Researcher: Which surface of the target does this antibody Fv cover?

Modeller: Two helical stretches and an adjoining loop of competence protein ComFB from Paenibacillaceae. All structures and effects on binding here are computational predictions, not measurements.

Researcher: The target sequence is: MISSRDLSILNVMEPIVSHLFEDNYVKTGALKCACDKCQLDIILLTLNHLTPHYTSSQAGEAYIKAHYLEPQLQSDVLREITNAVKVIEEHPNH

The starting Fv, numbered sequentially along each chain, is: VH: QITLKESGPTLVKPTQTLTLTCTVSGFSLTSYDVNWIRQPPGKALEWLGVIFGSGMTFYNAAFMSRLTITKDNSKNQVVLTMNNMDPVDTATYYCARGETPLLFTEPEYWGQGTLVTVSS VL: DIQMTQSPSSLSASVGDRVTITCKASQDIEDYLAWYQQKPGKAPKLLIYDASSRATGVPDRFSGSGYGTDFTFTISSLQPEDIATYFCQQYYNLRSTFGQGTKLEIK

In silico complex, binder last:
């Protein structure tokens, strides 16, 4: 069995979501609960509502990140984060 | 008390650059987004752009080539710069903030607005 | 851009009447919809957010409903101070858009 580690597989949406979440929700104080569990659950729920973008190279990662600098794509990601925040804050798992 | 107030010139000649300042009080610009919205006389509101607490900016595509929003968190000021003004840009300009620091919220706190007239 | 089609464009009604205004979005906006009241020479005042939630201090006679593309704003019993223009706003995208407004007059 070939593992994703052997192929250096990365879903580029993970660093994209993590950066946008940190800068616009965590650092701004937008969250009612900023504990590690709530933050993780928000990120996971967000990722599960986004189309993944896999790559195996740093050049592929840079290409996808550059594509997601497009304002409408950033807006779409940020909206999914907001939707996830609302869900997790209504039903926290702690 | 949360307040926003627009200031700047009320008369601008065609082709000139408009600079408006929104001075805020009662909240931190590092935590809340600030929107710029305009309303031509007798017409619907038009969203121009937003600057987030993080400093990220988003603009209406129709104005993107000539519009810049910046801020100075320590001075409680958000600045709209709009190049190449035209008589059709005559409008009341508002700055506004949402109720919470959460993104994708509607503006609840509005400035009083400032009428900018663009004519020769 | 998401277009907001508001109807009617104007409305005349008597004190005590039930008033209904609608907005239709050109695409699914979930519940990212607000209703505003604007009086001449004044900034807009938020009445309803997230389609159905009343803003703080807004009287119970104002209500909203809807999800997706079709939204309704209702004044259950019109009061004299409700003379204004009412409009909707979508904030599903950061590039939000507004309805053209409904001018409400009282007979």
């Amino acid at each position: 069995m070939i593992s994703s580690r052997d192929l250096s597989i990365l879903n580029v949406m993970e660093p994209i979501v993590s950066h946008l979440f940190e800068d616009n929700y965590v650092k701004t104080g937008a969250l009612k609960c900023a504990c590690d569990k709530c933050q993780l659950d928000i990120i996971l729920l967000t990722l599960n509502h986004l189309t993944p973008h896999y790559t195996s190279s740093q050049a592929g990662e840079a290409y996808i990140k550059a594509h997601y600098l497009e304002p409408q794509l950033q807006s779409d990601v940020l909206r999914e984060i907001t939707n996830a925040v609302k869900v997790i804050e209504e039903h926290p798992n702690h | 008390q949360i307040t926003l107030k627009e200031s700047g010139p009320t008369l601008v000649k065609p082709t000139q650059t408009l600079t408006l300042t929104c001075t805020v009080s009662g909240f931190s610009l590092t935590s809340y987004d600030v929107n710029w919205i305009r309303q031509p006389p007798g017409k619907a509101l038009e969203w121009l752009g937003v600057i987030f607490g993080s400093g990220m900016t988003f603009y209406n595509a129709a104005f993107m080539s000539r519009l810049t929003i910046t801020k100075d968190n320590s001075k409680n000021q958000v600045v709209l710069t709009m190049n190449n003004m035209d008589p059709v840009d005559t409008a009341t300009y508002y700055c506004a903030r949402g109720e919470t620091p959460l993104l994708f919220t509607e503006p609840e706190y509005w400035g009083q607005g400032t009428l900018v007239t663009v004519s020769s | 851009d998401i277009q907001m089609t508001q109807s009617p464009s104007s409305l005349s009604a008597s004190v005590g009447d039930r008033v209904t205004i609608t907005c239709k979005a050109s695409q699914d906006i979930e519940d990212y919809l607000a209703w505003y009241q604007q009086k001449p020479g004044k900034a807009p005042k938020l009445l309803i957010y997230d389609a159905s939630s009343r803003a703080t201090g807004v009287p119970d006679r104002f209500s909203g409903s809807g999800y997706g593309t079709d939204f309704t704003f209702t004044i259950s019993s019109l009061q004299p101070e409700d003379i204004a223009t009412y409009f909707c706003q979508q904030y599903y995208n950061l590039r939000s858009t507004f309805g053209q407004g409904t001018k409400l007059e009282i007979k």

How does heavy-chain D33A affect affinity?

Modeller: Predicted affinity increases, so the swap stays. Neither side chain at this CDR-H1 position touches the target steadily, so direct contacts don't explain the gain.

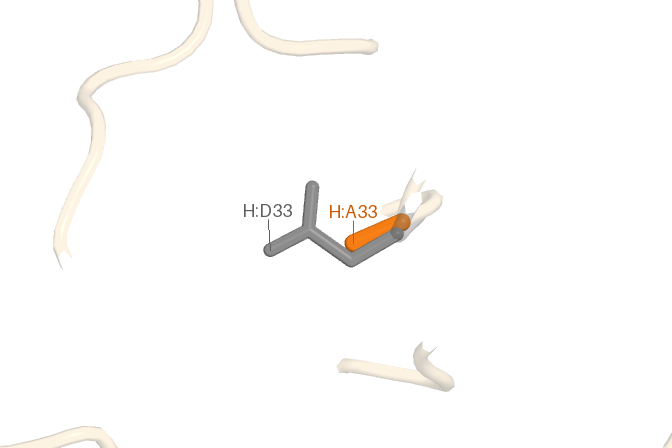
Heavy-chain D33A, old side chain gray and new orange, with no target residue (blue in other close-ups) near enough to draw. Throughout, dashed lines are the polar contacts of just the one model drawn; the text goes by what most predictions agree on, which may be fewer bonds.

Researcher: Gain, loss or no change from heavy-chain S31Y + L103I + F104Y?

Modeller: A large predicted loss. Beforehand, heavy-chain S31 hydrogen-bonds to the target's T28 backbone, while CDR-H3's L103 and F104 together cover target N24, S75, L78, R79 and T82. The variant cannot be placed reliably, and no single swap can be blamed.

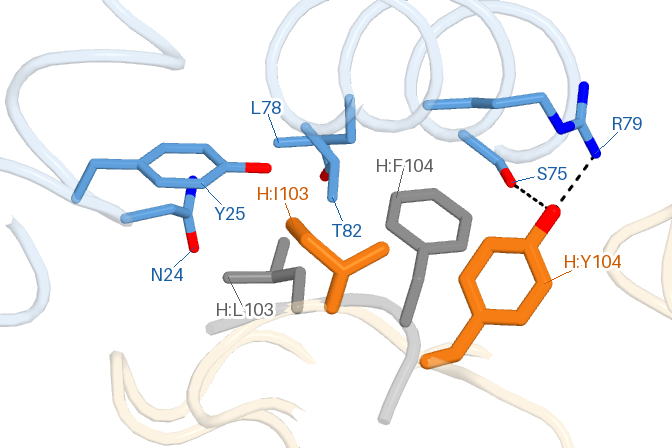
Heavy-chain L103I + F104Y with target N24, Y25, S75, L78, R79 and T82.

Researcher: Does heavy-chain F104Y + light-chain Y92E + N93S improve on the best design so far?

Modeller: No, it is a large predicted step backward. Heavy-chain Y104 trades the phenylalanine's broad packing for a hydrogen bond to target S75. In CDR-L3, E92 keeps the backbone bond to target R79 but loses the ring's packing, and S93 gives up hydrogen bonds to target Q72 and R79. The binder also shifts position.

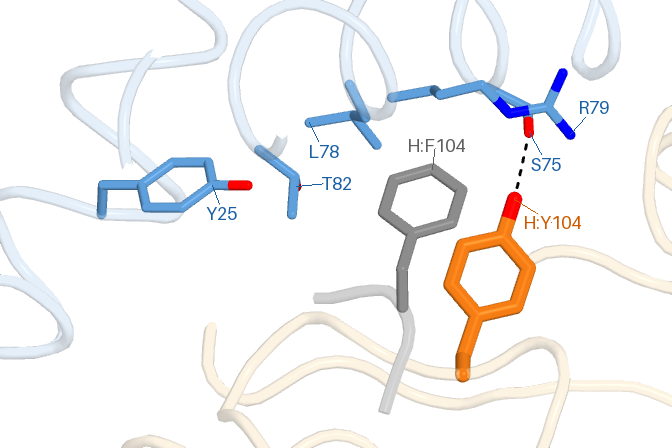
Heavy-chain F104Y with target Y25, S75, L78, R79 and T82.

Researcher: If built, would light-chain L94N beat the best design so far?

Modeller: Probably not; it is expected to fall far short. This CDR-L3 leucine rests against target S75 and L78, its backbone bonding to the serine. With asparagine no dependable pose emerges, perhaps because a polar amide suits that greasy spot poorly.

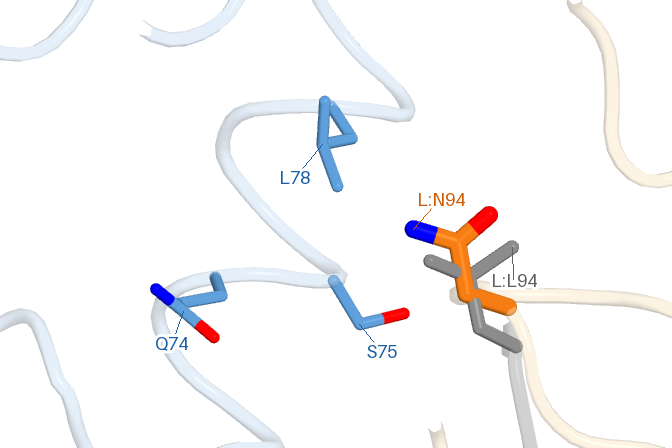
Light-chain L94N, laid onto the earlier design's pose, with target Q74, S75 and L78.

Researcher: Assume heavy-chain P101G + E106P + light-chain E30R. Does binding drop?

Modeller: No, it's predicted to rise, and all three carry forward. In CDR-L1, the glutamate only grazes target N83, whereas arginine forms a salt bridge with target E80, despite the like charge of target R79 nearby. Heavy-chain G101 loses proline's packing on target A30, and position 106 has no steady contact either way. The bridge may explain the gain, but this trial doesn't isolate it.

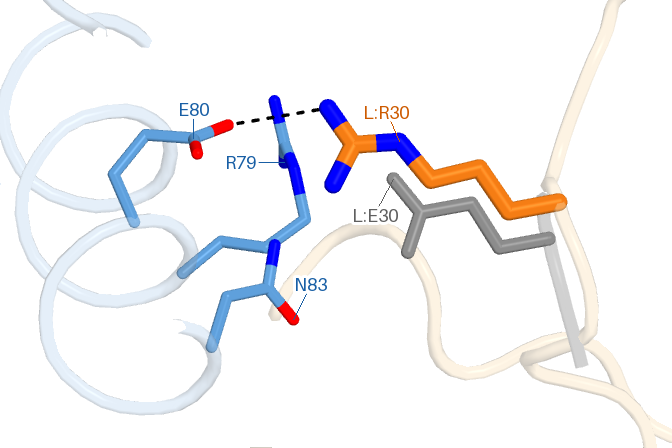
Light-chain E30R with target R79, E80 and N83.

Researcher: What's the verdict on heavy-chain S31R + L103W + light-chain Y92H?

Modeller: Unfavorable: much weaker predicted binding. The replaced residues engage target T28, Y25, L78, T82 and R79. Tryptophan may be too bulky for the leucine's place against target Y25 and L78, but the variant's pose is too uncertain to tell.

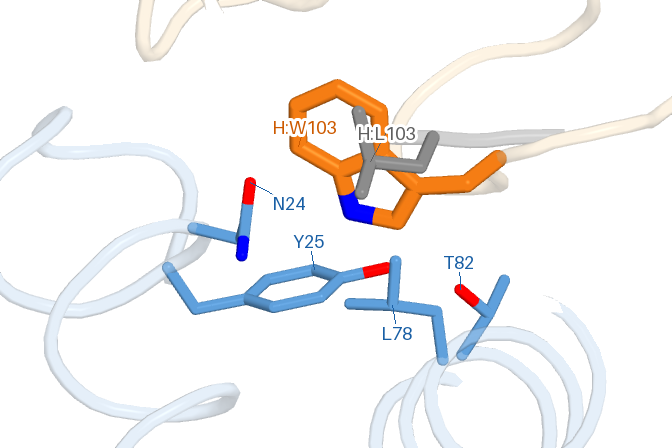
Heavy-chain L103W with target N24, Y25, L78 and T82.

Researcher: Evaluate the effect of heavy-chain T30S + light-chain N93S.

Modeller: Computed affinity decreases. Threonine and serine alike only brush target T28, while the light-chain swap removes a hydrogen bond to target Q72. Serine is probably too short to replace that amide.

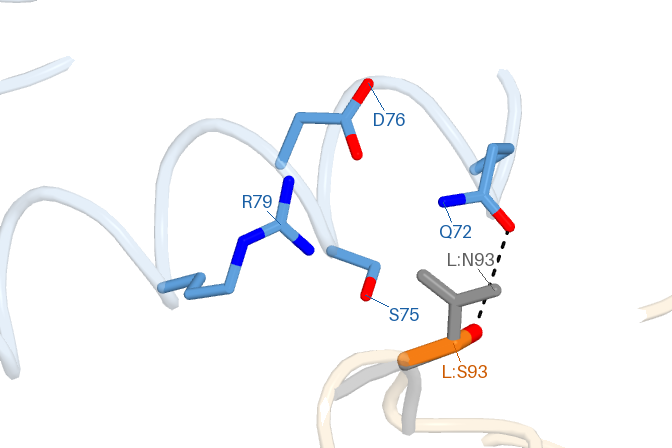
Light-chain N93S with target Q72, S75, D76 and R79.

Researcher: Gain, loss or no change from light-chain Y32Q?

Modeller: A predicted loss. This CDR-L1 tyrosine lies against target R79 and hydrogen-bonds to target N83, apparently using both ring and hydroxyl. Glutamine does neither and merely skims target K86, which also loses its salt bridge to light-chain D50.

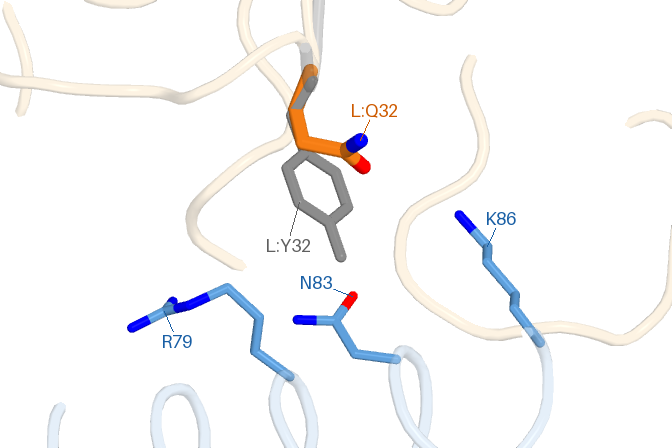
Light-chain Y32Q with target R79, N83 and K86.

Researcher: Is heavy-chain T30S + light-chain R30Y + N93S an improvement?

Modeller: No, the prediction is a large step backward. The bond to target Q72 goes again, and tyrosine forfeits the salt bridge to target E80 without finding a steady partner. The other two swaps cost less on their own, which suggests the arginine matters.

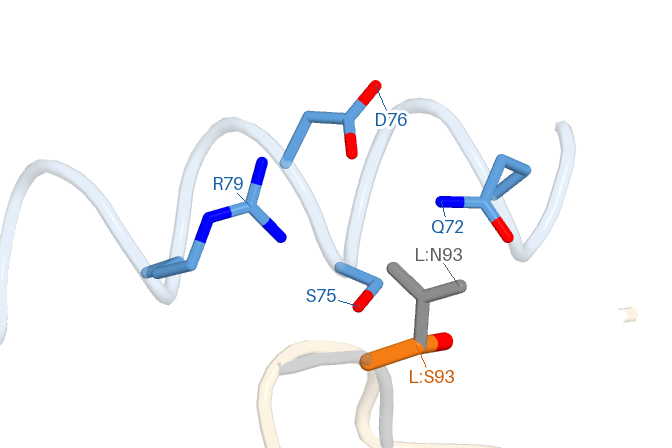
Light-chain N93S with target Q72, S75, D76 and R79.

Researcher: Would heavy-chain F52L + G101P, if built, beat the best design so far?

Modeller: Most likely, yes; predicted binding improves, and both are kept. The restored proline meets target A30 again. In CDR-H2, the smaller L52 largely lets go of target L78, while heavy-chain M56 settles against that residue and target Q74. Either swap could be responsible.

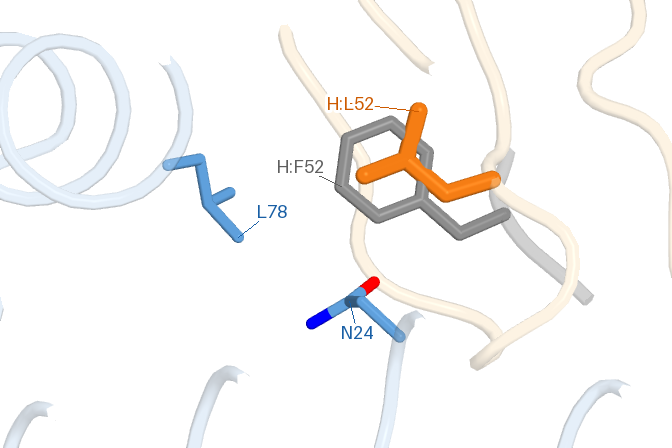
Heavy-chain F52L with target N24 and L78.

Researcher: Suppose heavy-chain M56L is introduced. Does binding drop?

Modeller: No, it's predicted to stay about level, and methionine remains. It packs against target L20, Q74 and L78, whereas leucine makes only glancing contacts. That difference doesn't explain the tie.

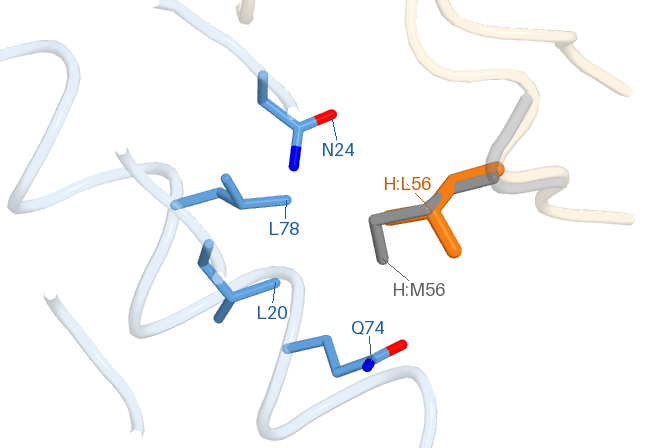
Heavy-chain M56L with target L20, N24, Q74 and L78.

Researcher: What's the verdict on heavy-chain S31L + F58Y + L103W?

Modeller: Unfavorable: far weaker modelled binding. Beforehand, the serine bonds to target T28, the phenylalanine covers target P71 and Q74, and the leucine sits against target Y25 and L78. No trustworthy pose results. Crowding by tryptophan is again plausible, though it is never tried alone.

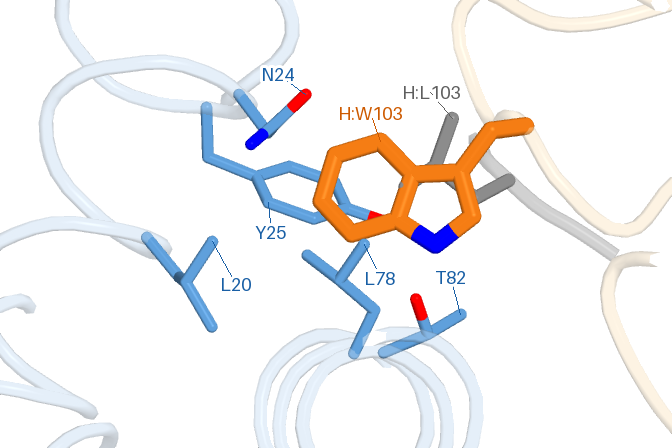
Heavy-chain L103W, laid onto the earlier design's pose, with target L20, N24, Y25, L78 and T82.

Researcher: What does light-chain N93W do to affinity?

Modeller: Predicted affinity falls sharply. Tryptophan leans on target Q72 instead of hydrogen-bonding to it, and heavy-chain M56, F58 and L103 lose contacts with target L78, Q74 and Y25, respectively. Taken with the serine variants, this suggests a need for asparagine's reach and polarity.

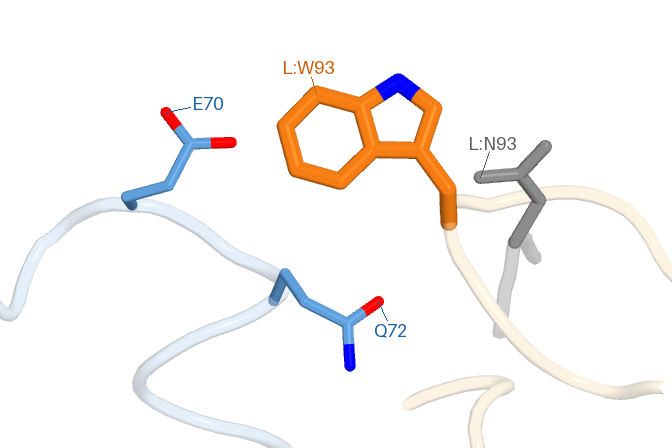
Light-chain N93W, with the old binder laid onto the new pose, beside target E70 and Q72.

Researcher: Gain, loss or no change from heavy-chain S54N + F104Y + light-chain L94V?

Modeller: A large computed loss. The original serine fits against target D23 and N24, hydrogen-bonding to the latter, while the phenylalanine and leucine share target S75. The variant has no reliable placement. Every trial containing heavy-chain F104Y fares badly, so its hydroxyl may be hard to bury, but other swaps always accompany it.

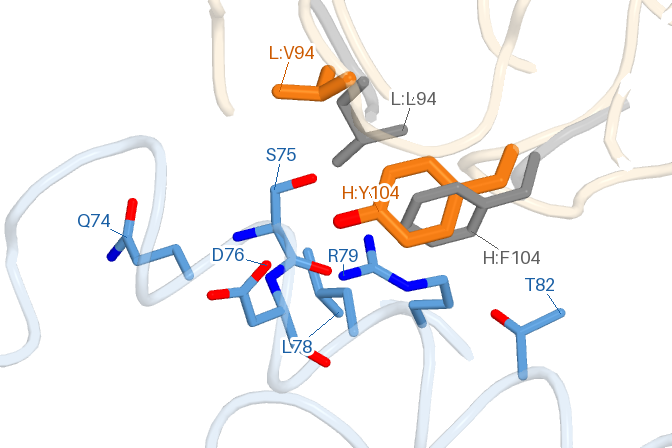
Heavy-chain F104Y + light-chain L94V, laid onto the earlier design's pose, with target Q74, S75, D76, L78, R79 and T82.

Researcher: Does heavy-chain T30V + L52I + F58L improve on the best design so far?

Modeller: No, it is a predicted step backward. Valine gains packing on target T28, and isoleucine stays peripheral. Leucine, however, loses the ring's hold on target P71 and Q74, and heavy-chain M56 comes away from target L20 and L78. Those losses may outweigh the added contact.

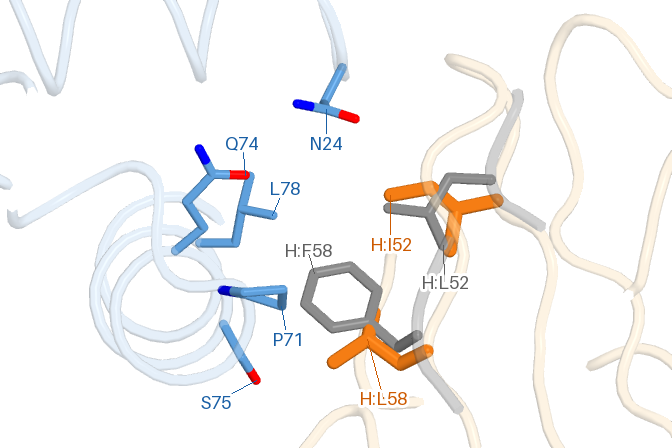
Heavy-chain L52I + F58L with target N24, P71, Q74, S75 and L78.

Researcher: Which design is best overall?

Modeller: The one carrying heavy-chain D33A + F52L + E106P + light-chain E30R. It is predicted to bind far better than the start, with a confidently modelled interface.

Its sequence is: VH: QITLKESGPTLVKPTQTLTLTCTVSGFSLTSYAVNWIRQPPGKALEWLGVILGSGMTFYNAAFMSRLTITKDNSKNQVVLTMNNMDPVDTATYYCARGETPLLFTPPEYWGQGTLVTVSS VL: DIQMTQSPSSLSASVGDRVTITCKASQDIRDYLAWYQQKPGKAPKLLIYDASSRATGVPDRFSGSGYGTDFTFTISSLQPEDIATYFCQQYYNLRSTFGQGTKLEIK

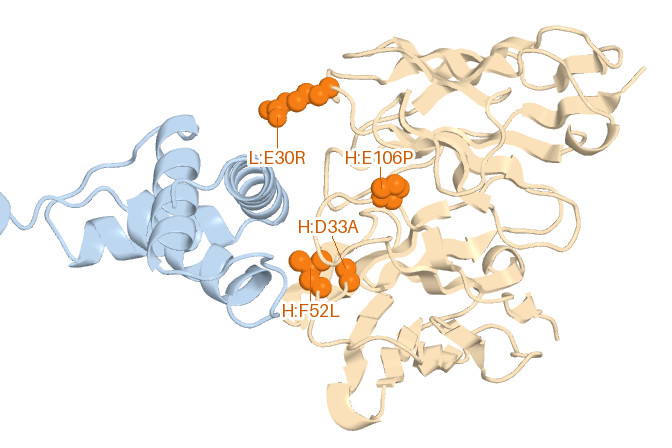
The whole final complex, target pale blue and binder pale orange, with side chains that differ from the start as orange spheres.

Researcher: What does this target want from a binder?

Modeller: The predictions favor a hydrophobic center, with heavy-chain L103 and F104 against target Y25, L78 and their helical neighbors. Around it, heavy-chain F58 covers target P71 and Q74, heavy-chain P101 meets target A30, and light-chain L94 rests on target S75. Heavy-chain position 56 accepts methionine or leucine.

At the polar edge, they favor light-chain Y32 and Y92 against target R79, light-chain N93 bonding to target Q72, and a positive light-chain R30 facing target E80. Small heavy-chain S31 and S54 supply hydrogen bonds, though neither is varied alone, and alanine is preferred to aspartate at heavy-chain position 33.

They argue against light-chain Y32Q, N93W and L94N, each unfavorable alone. Heavy-chain L103W and F104Y and light-chain N93S also look worth avoiding, though that evidence comes only from combined swaps.